# A helical minibinder against a Pseudomonas ASCH domain

The surface we are looking at belongs to an ASCH domain-containing protein from Pseudomonas. It spans strands and loops, mixing exposed leucines and tryptophans with arginines and aspartates, and an 87-residue helical binder lies across it.

Here is the target: MFTLTLALKGEYFDAIMAGVKQEEYRLVTPYWRKRLEGRIYDAVVLTKGYPKRDDLARRLTLPWQGYRETTITHAHFGEEPVAVFAISVQLPSKPVADWSTAPEDASHVLLTPGSRVCWLKLGAPREVAYWRWPERKVWRRGVDDSDKWLGHMHVEARPTERTVMAGR

And here is the starting binder: QSSLSKAAKEDDIKSIVVDSLELIIKFVILSDKERKKLIKVLKKKAKKKYKGKKKEIKDKILEAAKKNPEQKDLILLGFFDFKEVLE

Folding the sequences together gives this model.
């Protein structure tokens, strides 16, 4: 299984991150035809310029979603129509938690891009969160400071009867 | 691509850590079927690659998560599956 890496100008990278741009173009050339036709990729990595591999803020990893061949007119390629490969770079949908399948003692769910949920047990303030992937049988203790990290990703509380009636 | 097949020959801990971070992020984004296949293959190969280095690699992965606040939730989540590979 293989990864395709595409370097982008900053404005195009930022547009993909914002969900505004869903396709990245490359000219139809023998080079790109060889890289795309008959190849099986599992992921695409987009970079903002040419960062070092450990510069994660300038790297975005998406599941491979394929490509199509088409014709466009785009200022980046000049004024005439050109043949391009349009590579799909759509951000994955945020999953919806199915609480009917949740562990009984799960208090929250962490929703990640790309359809994977993670069940959470959040204790009293300043306690370490416990984590459980859907395919696991047991809770795992989180790392120190894990309660401080949960504000960066979408965390939803287990629905109550009031929440289900009001917030959908 | 070739980084997974050849990075270890020059070895340093930096190369192994970068390769591991890429795998951790893939573990989160891949389908359940693809992730299970990848874990199975990597468990067999990990015994040699990580021998004697497991603690240092884990510590540096967590350090990298702290330095990259926009990616740290992905790194933390994928880390559970990655710890299984190291065991």
């Amino acid at each position: 299984m293989f990864t395709l890496t595409l370097a982008l100008k900053g404005e195009y990278f930022d547009a993909i991150m914002a969900g505004v741009k869903q396709e990245e173009y490359r000219l139809v050339t023998p080079y790109w035809r060889k890289r795309l036709e008959g190849r099986i990729y599992d992921a695409v990595v987009l970079t903002k310029g040419y960062p070092k591999r450990d510069d994660l803020a300038r790297r975005l990893t998406l599941p491979w979603q394929g490509y199509r061949e088409t014709t466009i007119t785009h200022a980046h390629f000049g004024e005439e129509p050109v043949a391009v490969f349009a590579i799909s770079v759509q951000l994955p949908s945020k999953p919806v938690a199915d609480w009917s399948t949740a562990p009984e003692d799960a208090s929250h769910v962490l929703l990640t891009p790309g359809s994977r949920v993670c069940w959470l047990k959040l204790g009293a303030p300043r306690e370490v969160a416990y984590w459980r992937w859907p395919e696991r049988k047991v809770w795992r203790r989180g790392v120190d400071d894990s309660d401080k990290w949960l504000g960066h990703m979408h965390v939803e509380a287990r629905p109550t009867e009031r929440t289900v009636m009001a917030g959908r | 691509q070739s980084s997974l097949s050849k990075a270890a020959k020059e070895d340093d801990i930096k190369s192994i850590v970068v390769d591991s971070l890429e795998l951790i992020i893939k573990f989160v984004i891949l389908s359940d079927k693809e992730r299970k296949k990848l874990i199975k293959v990597l468990k067999k190969k990990a015994k040699k690659k990580y021998k004697g280095k497991k603690k240092e690699i884990k510590d540096k992965i967590l350090e990298a998560a702290k330095k990259n606040p926009e990616q740290k939730d992905l790194i933390l989540l994928g880390f559970f599956d990655f710890k299984e590979v190291l065991e």

All the structures and outcomes we discuss come from a model, so they are plausible predictions that no measurement has checked. Each mutant is built on the best design so far, the current lead, and compared with it.

## The binder's second helix and the loop before its fourth

With glutamine in place of Glu34, the binder likely ranks above the starting design. In helix 2, the glutamate packs against the target's Met1, whereas the glutamine hydrogen-bonds to the target's Asp42. Removing a negative charge near that aspartate plausibly helps, though packing also shifts around the target's Val143, Trp149 and Met153. This mutant becomes the current lead.

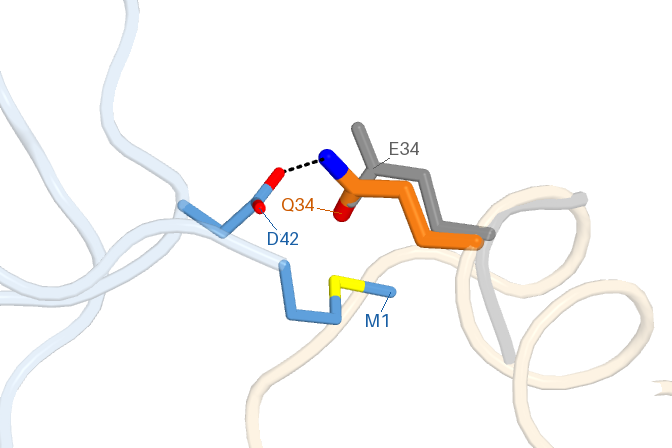
Glutamine (orange) in place of Glu34 (gray, overlaid on the new pose), with the target's Met1 and Asp42 in blue. Here and below, any dashes link polar atoms that lie close in one sampled model; some don't hold up in repeat predictions, and the text doesn't count them.

With isoleucine in place of Asn68, the predicted grip loosens sharply. This loop asparagine rests on the target's Leu56, but the mutant finds no reliable pose. Perhaps a branched side chain cannot follow the turn that asparagine allows. We keep the lead.

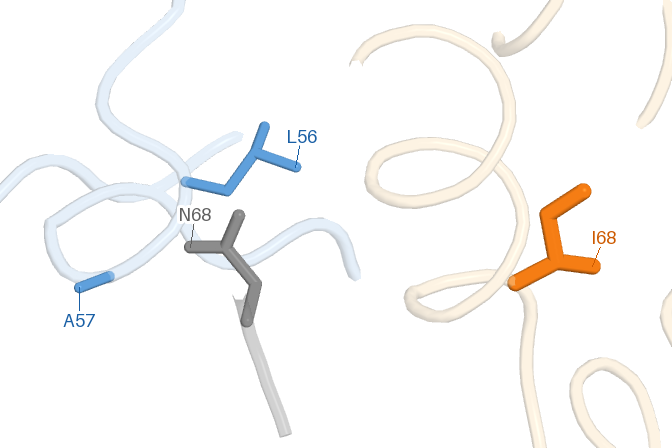
Isoleucine in place of Asn68, overlaid on the earlier pose beside the target's Leu56 and Ala57.

Next come aspartate in place of Gln34 and lysine in place of Phe80. Predicted affinity falls steeply, and the binder's placement becomes uncertain. The first swap returns an acid near the target's Asp42. The second puts a charge where helix 4 meets the target's nonpolar Leu110, Val128, Trp131 and Val143. Either could be responsible, and both are dropped.

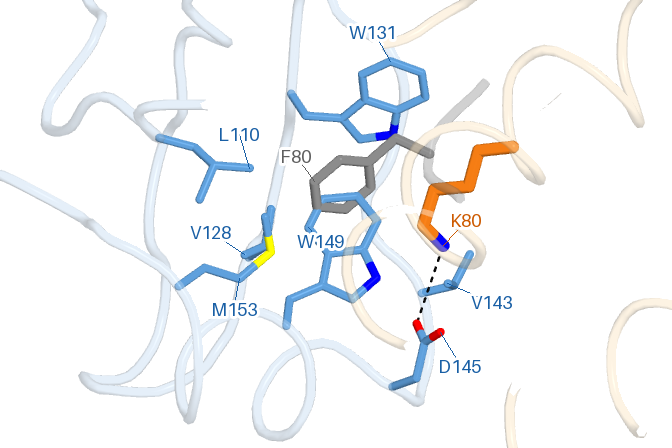
Lysine in place of Phe80, with target residues including Leu110, Val128, Trp131 and Val143.

## Near the target's Trp149, amino terminus and Val143

With tyrosine in place of Lys58, the binder likely ranks far below the current lead. The lysine, in helix 3, only grazes the target's Trp149, and the mutant has no dependable pose. So faint a contact does not explain the loss.

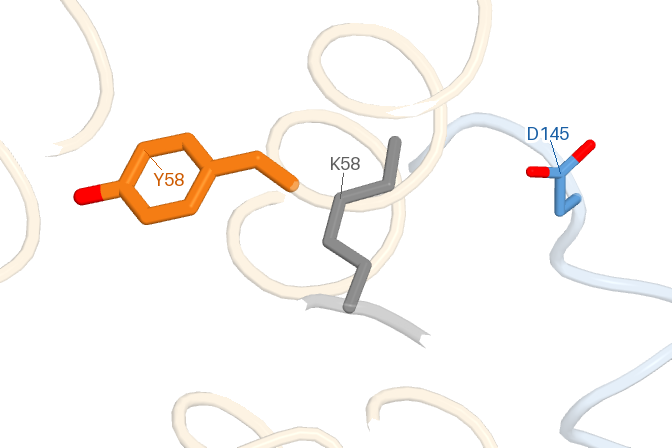
Tyrosine in place of Lys58, overlaid on the earlier pose near the target's Asp145.

Arginine in place of Lys26 greatly loosens the modelled grip. This helix 1 lysine hydrogen-bonds to the target's Thr3, and with arginine the model cannot settle on a complex. The charge is unchanged, so the broader tip may simply fit badly. The lead stands.

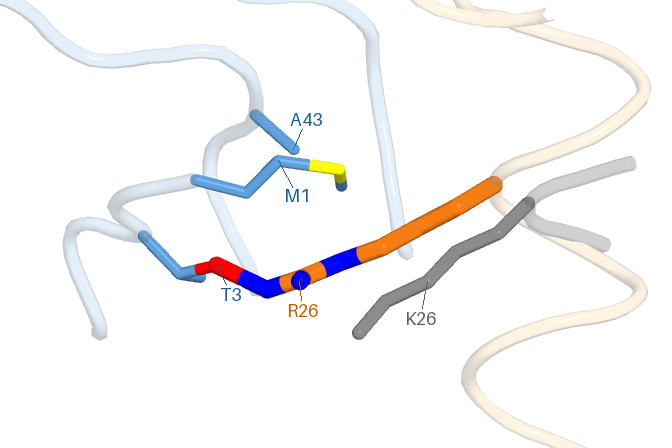
Arginine in place of Lys26, with the target's Met1, Thr3 and Ala43.

With lysine in place of Phe80 and leucine in place of Lys83, expected affinity drops a long way. Both original residues pack on the target's Val143, and no convincing pose survives the swaps. Lysine at 80 has now appeared in two discarded mutants, which casts suspicion on it, although it is never tested alone.

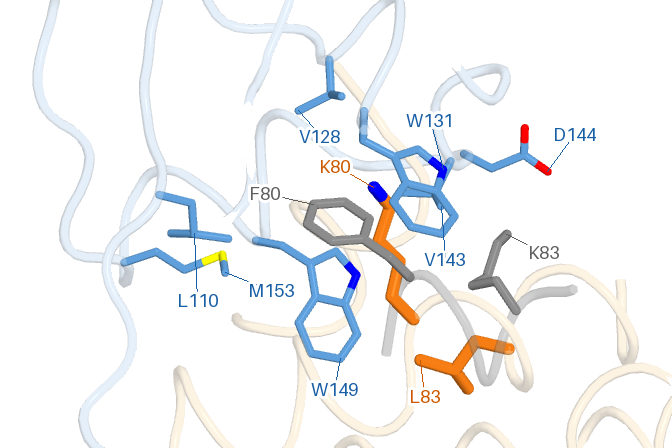
Lysine in place of Phe80 and leucine in place of Lys83, overlaid on the earlier pose near the target's Trp131, Val143 and Asp144.

## The target's stretch from Arg53 to Pro63

With serine in place of Val18, the binder likely ranks above the current lead. Either side chain sits against the target's Arg53, but a small polar one may suit that charged neighbour better. Meanwhile, the binder's Glu22 gains a salt bridge to the target's Arg59, its Phe27 a backbone hydrogen bond to Arg116, and its Glu84 packing against Arg140. We carry the serine forward.

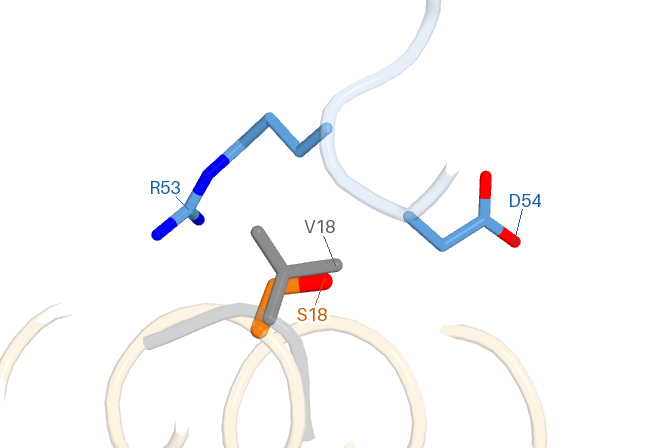
Serine in place of Val18, beside the target's Arg53 and Asp54.

With lysine in place of Gln71, the computed grip is much looser. Both residues hydrogen-bond from helix 4 to the target's backbone at Leu56 and Arg59, but lysine loses the packing on Leu56. A positive charge may also be unwelcome so near Arg59. Glutamine stays.

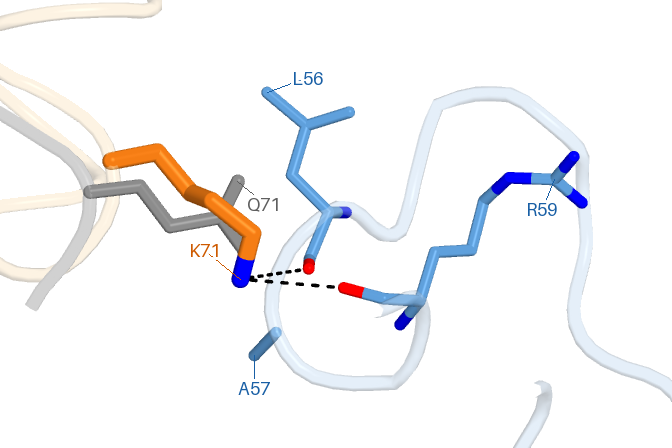
Lysine in place of Gln71, with the target's Leu56, Ala57 and Arg59.

Threonine in place of Ile29, together with proline in place of Glu84, cuts predicted affinity severely and leaves the pose unresolved. In the lead, the isoleucine covers the target's Leu62 and Pro63, and the glutamate pairs with its Arg140. Threonine offers less nonpolar surface, while proline removes the charge and may distort helix 4. We cannot separate these effects, and keep neither swap.

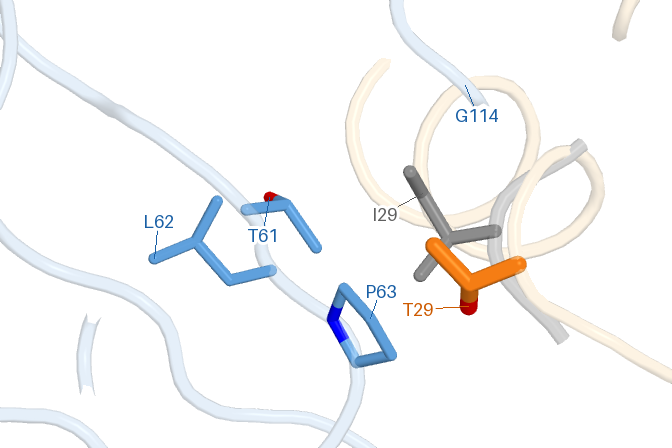
Threonine in place of Ile29, overlaid on the earlier pose with the target's Thr61, Leu62, Pro63 and Gly114.

## Along the binder's first and fourth helices

With phenylalanine in place of Leu30, the binder likely ranks far below the current lead. The leucine, in the loop after helix 1, nestles against the target's Met1 and Asp42. The mutant cannot be placed with confidence, perhaps because the rigid ring is too bulky here.

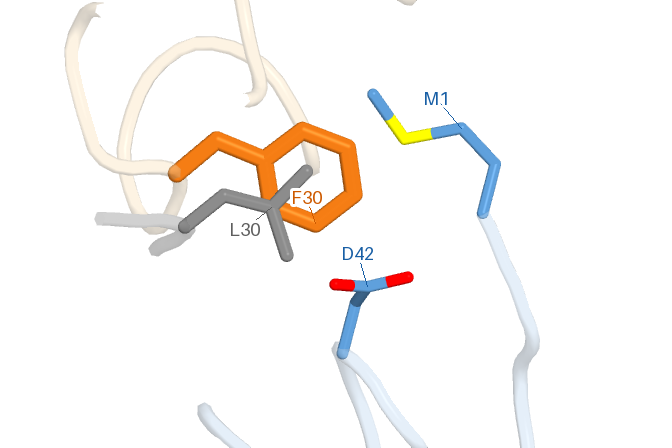
Phenylalanine in place of Leu30, beside the target's Met1 and Asp42.

With glutamine in place of Leu74 and methionine in place of Phe80, the predicted grip tightens. Leu74 has no consistent target contact, and glutamine only brushes the target's Thr112. Phe80 lies on the target's Cys118, Trp131 and Val143, of which methionine keeps Trp131.

Elsewhere, the binder's Lys26 gains packing on the target's Ala43. On the other hand, the binder's Phe27 loses its bond to Arg116, its Gln34 its packing on Asp42, and its Arg35 a salt bridge to Glu135. Methionine is flexible and still nonpolar, which may suit this patch, but the contacts do not tell us which swap helps. Both enter the lead.

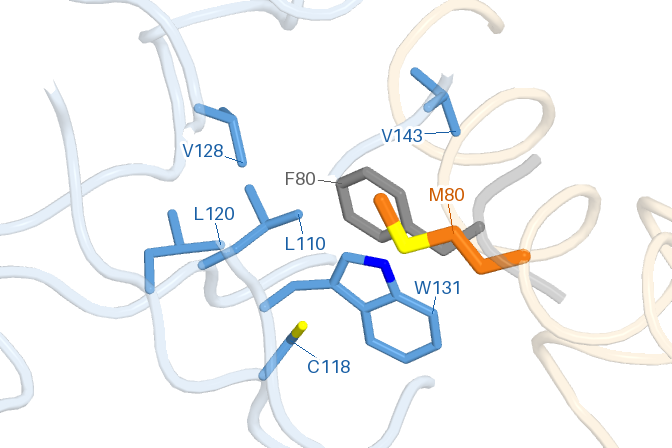
Methionine in place of Phe80, with target residues including Cys118, Trp131 and Val143.

Now take aspartate in place of Glu22 and threonine in place of Asp73: modelled affinity decreases greatly. Glutamate bridges the target's Arg53 and Arg59, while the shorter aspartate reaches only Arg53. Position 73 trades glancing contacts with the target's Thr112 and His154 for packing on Met153, and the binder's Lys26 gains packing on Thr3. The lost salt bridge is a reasonable but unproven culprit, and we drop the pair.

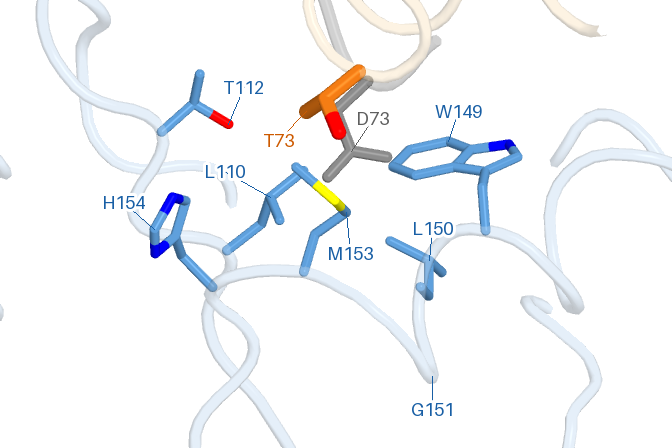
Threonine in place of Asp73, with target residues including Thr112, Met153 and His154.

With leucine in place of Phe27, the binder likely ranks above the current lead. Neither side chain steadily touches the target, so contacts offer no explanation. Leucine might favor the shape of helix 1 or pack better within the binder. We keep it.

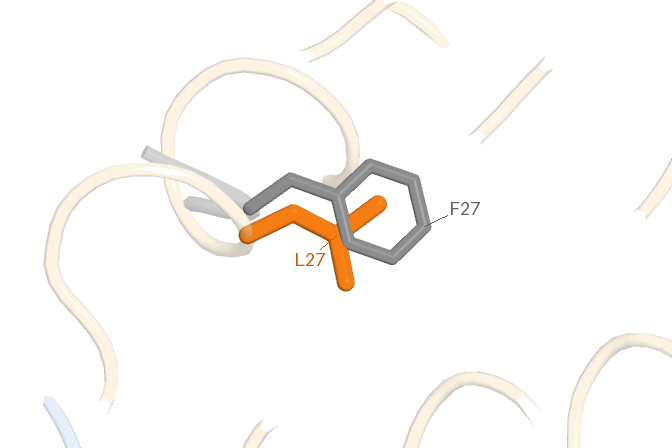
Leucine in place of Phe27, with no target residue near enough to draw.

Phenylalanine in place of Leu30, tried on this newer lead, loosens the expected grip considerably. This time there is a pose to inspect. Leucine touches the target's Asp42, the ring adds Met1, and the binder's Gln34 hydrogen-bonds to Asp42. However, the binder's Lys26 loses both its salt bridge to Asp42 and its packing on Ala43. Crowding would fit both attempts, and leucine stays.

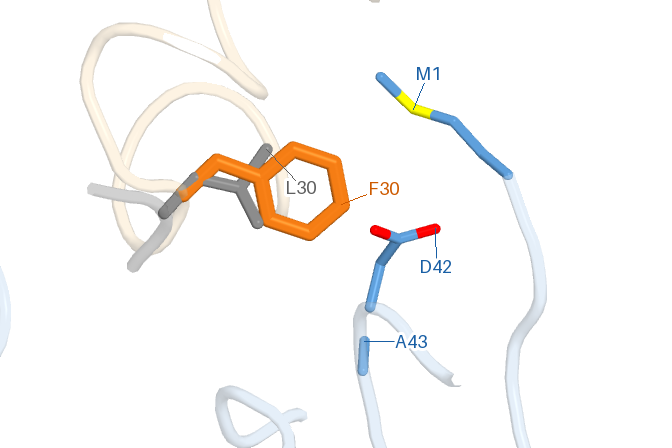
Phenylalanine in place of Leu30, with the target's Met1, Asp42 and Ala43.

With arginine in place of Lys14, predicted affinity is about maintained. The helix 1 lysine just skims the target's Asp54, and arginine makes no lasting contact, so little seems to be at stake. The lead is unchanged.

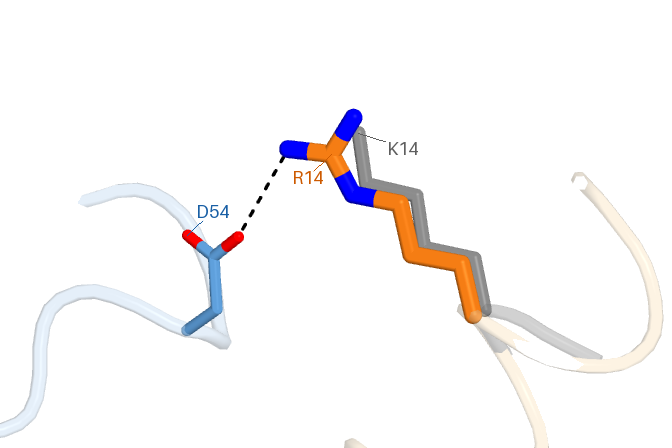
Arginine in place of Lys14, near the target's Asp54.

With serine in place of Lys72, the binder likely ranks below the current lead. The helix 4 lysine forms a salt bridge with the target's Asp144, whereas short, neutral serine only grazes Met153. The binder's Leu76 gains packing on Met153, apparently too little to compensate. We retain the lysine.

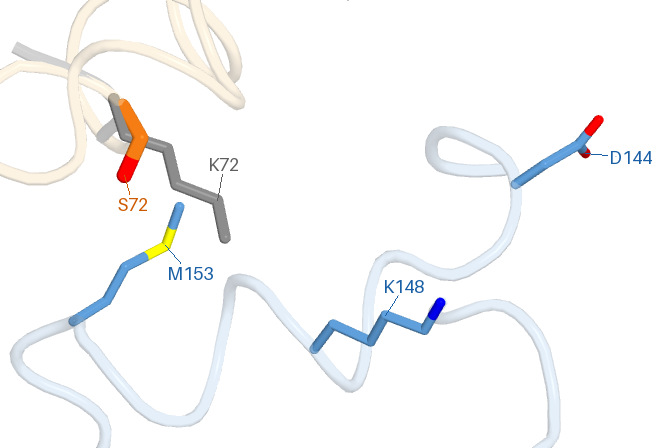
Serine in place of Lys72, with the target's Asp144, Lys148 and Met153.

## The whole interface

The best design carries Ser18, Leu27, Gln34, Gln74 and Met80. It is predicted to bind far better than the start, with a confidently modelled interface.

Its sequence is: QSSLSKAAKEDDIKSIVSDSLELIIKLVILSDKQRKKLIKVLKKKAKKKYKGKKKEIKDKILEAAKKNPEQKDQILLGFMDFKEVLE

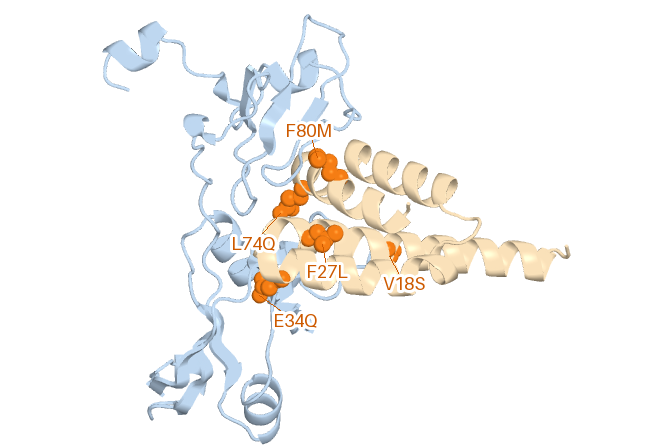
The final complex, with the target pale blue, the binder pale orange and the changed side chains as orange spheres.

So what does this target want? The predictions favor a nonpolar face on helix 4. The binder's Leu76 meets the target's Val143 and Trp149, its Leu77 covers Leu110, Cys118 and Trp133, and its Met80 lies against Trp131 and Trp133. Further packing comes from the binder's Ile25 and Ile29, on the target's strand from Thr61 to Pro63, and from its neutral Asn68 and Gln71, on Leu56.

Around these patches, the predictions favor complementary charges with the right reach. The binder's Asp19 and Glu22 face the target's Arg53, with Glu22 also reaching Arg59, while its Asp81 and Glu84 pair with Arg116 and Arg136. Its Lys26 and Lys72 answer the target's Asp42 and Asp144. Serine is preferred at binder position 18, leucine at 27, and glutamine at 34, although that glutamine's hydrogen bond is absent from the final model.

In the binder, the predictions argue against aromatic rings at 30 and 58, arginine at 26, isoleucine at 68, lysine at 71 and serine at 72. More tentatively, because these swaps come only in pairs, they discourage a charge at 80, a shorter acid at 22, threonine at 29 and proline at 84.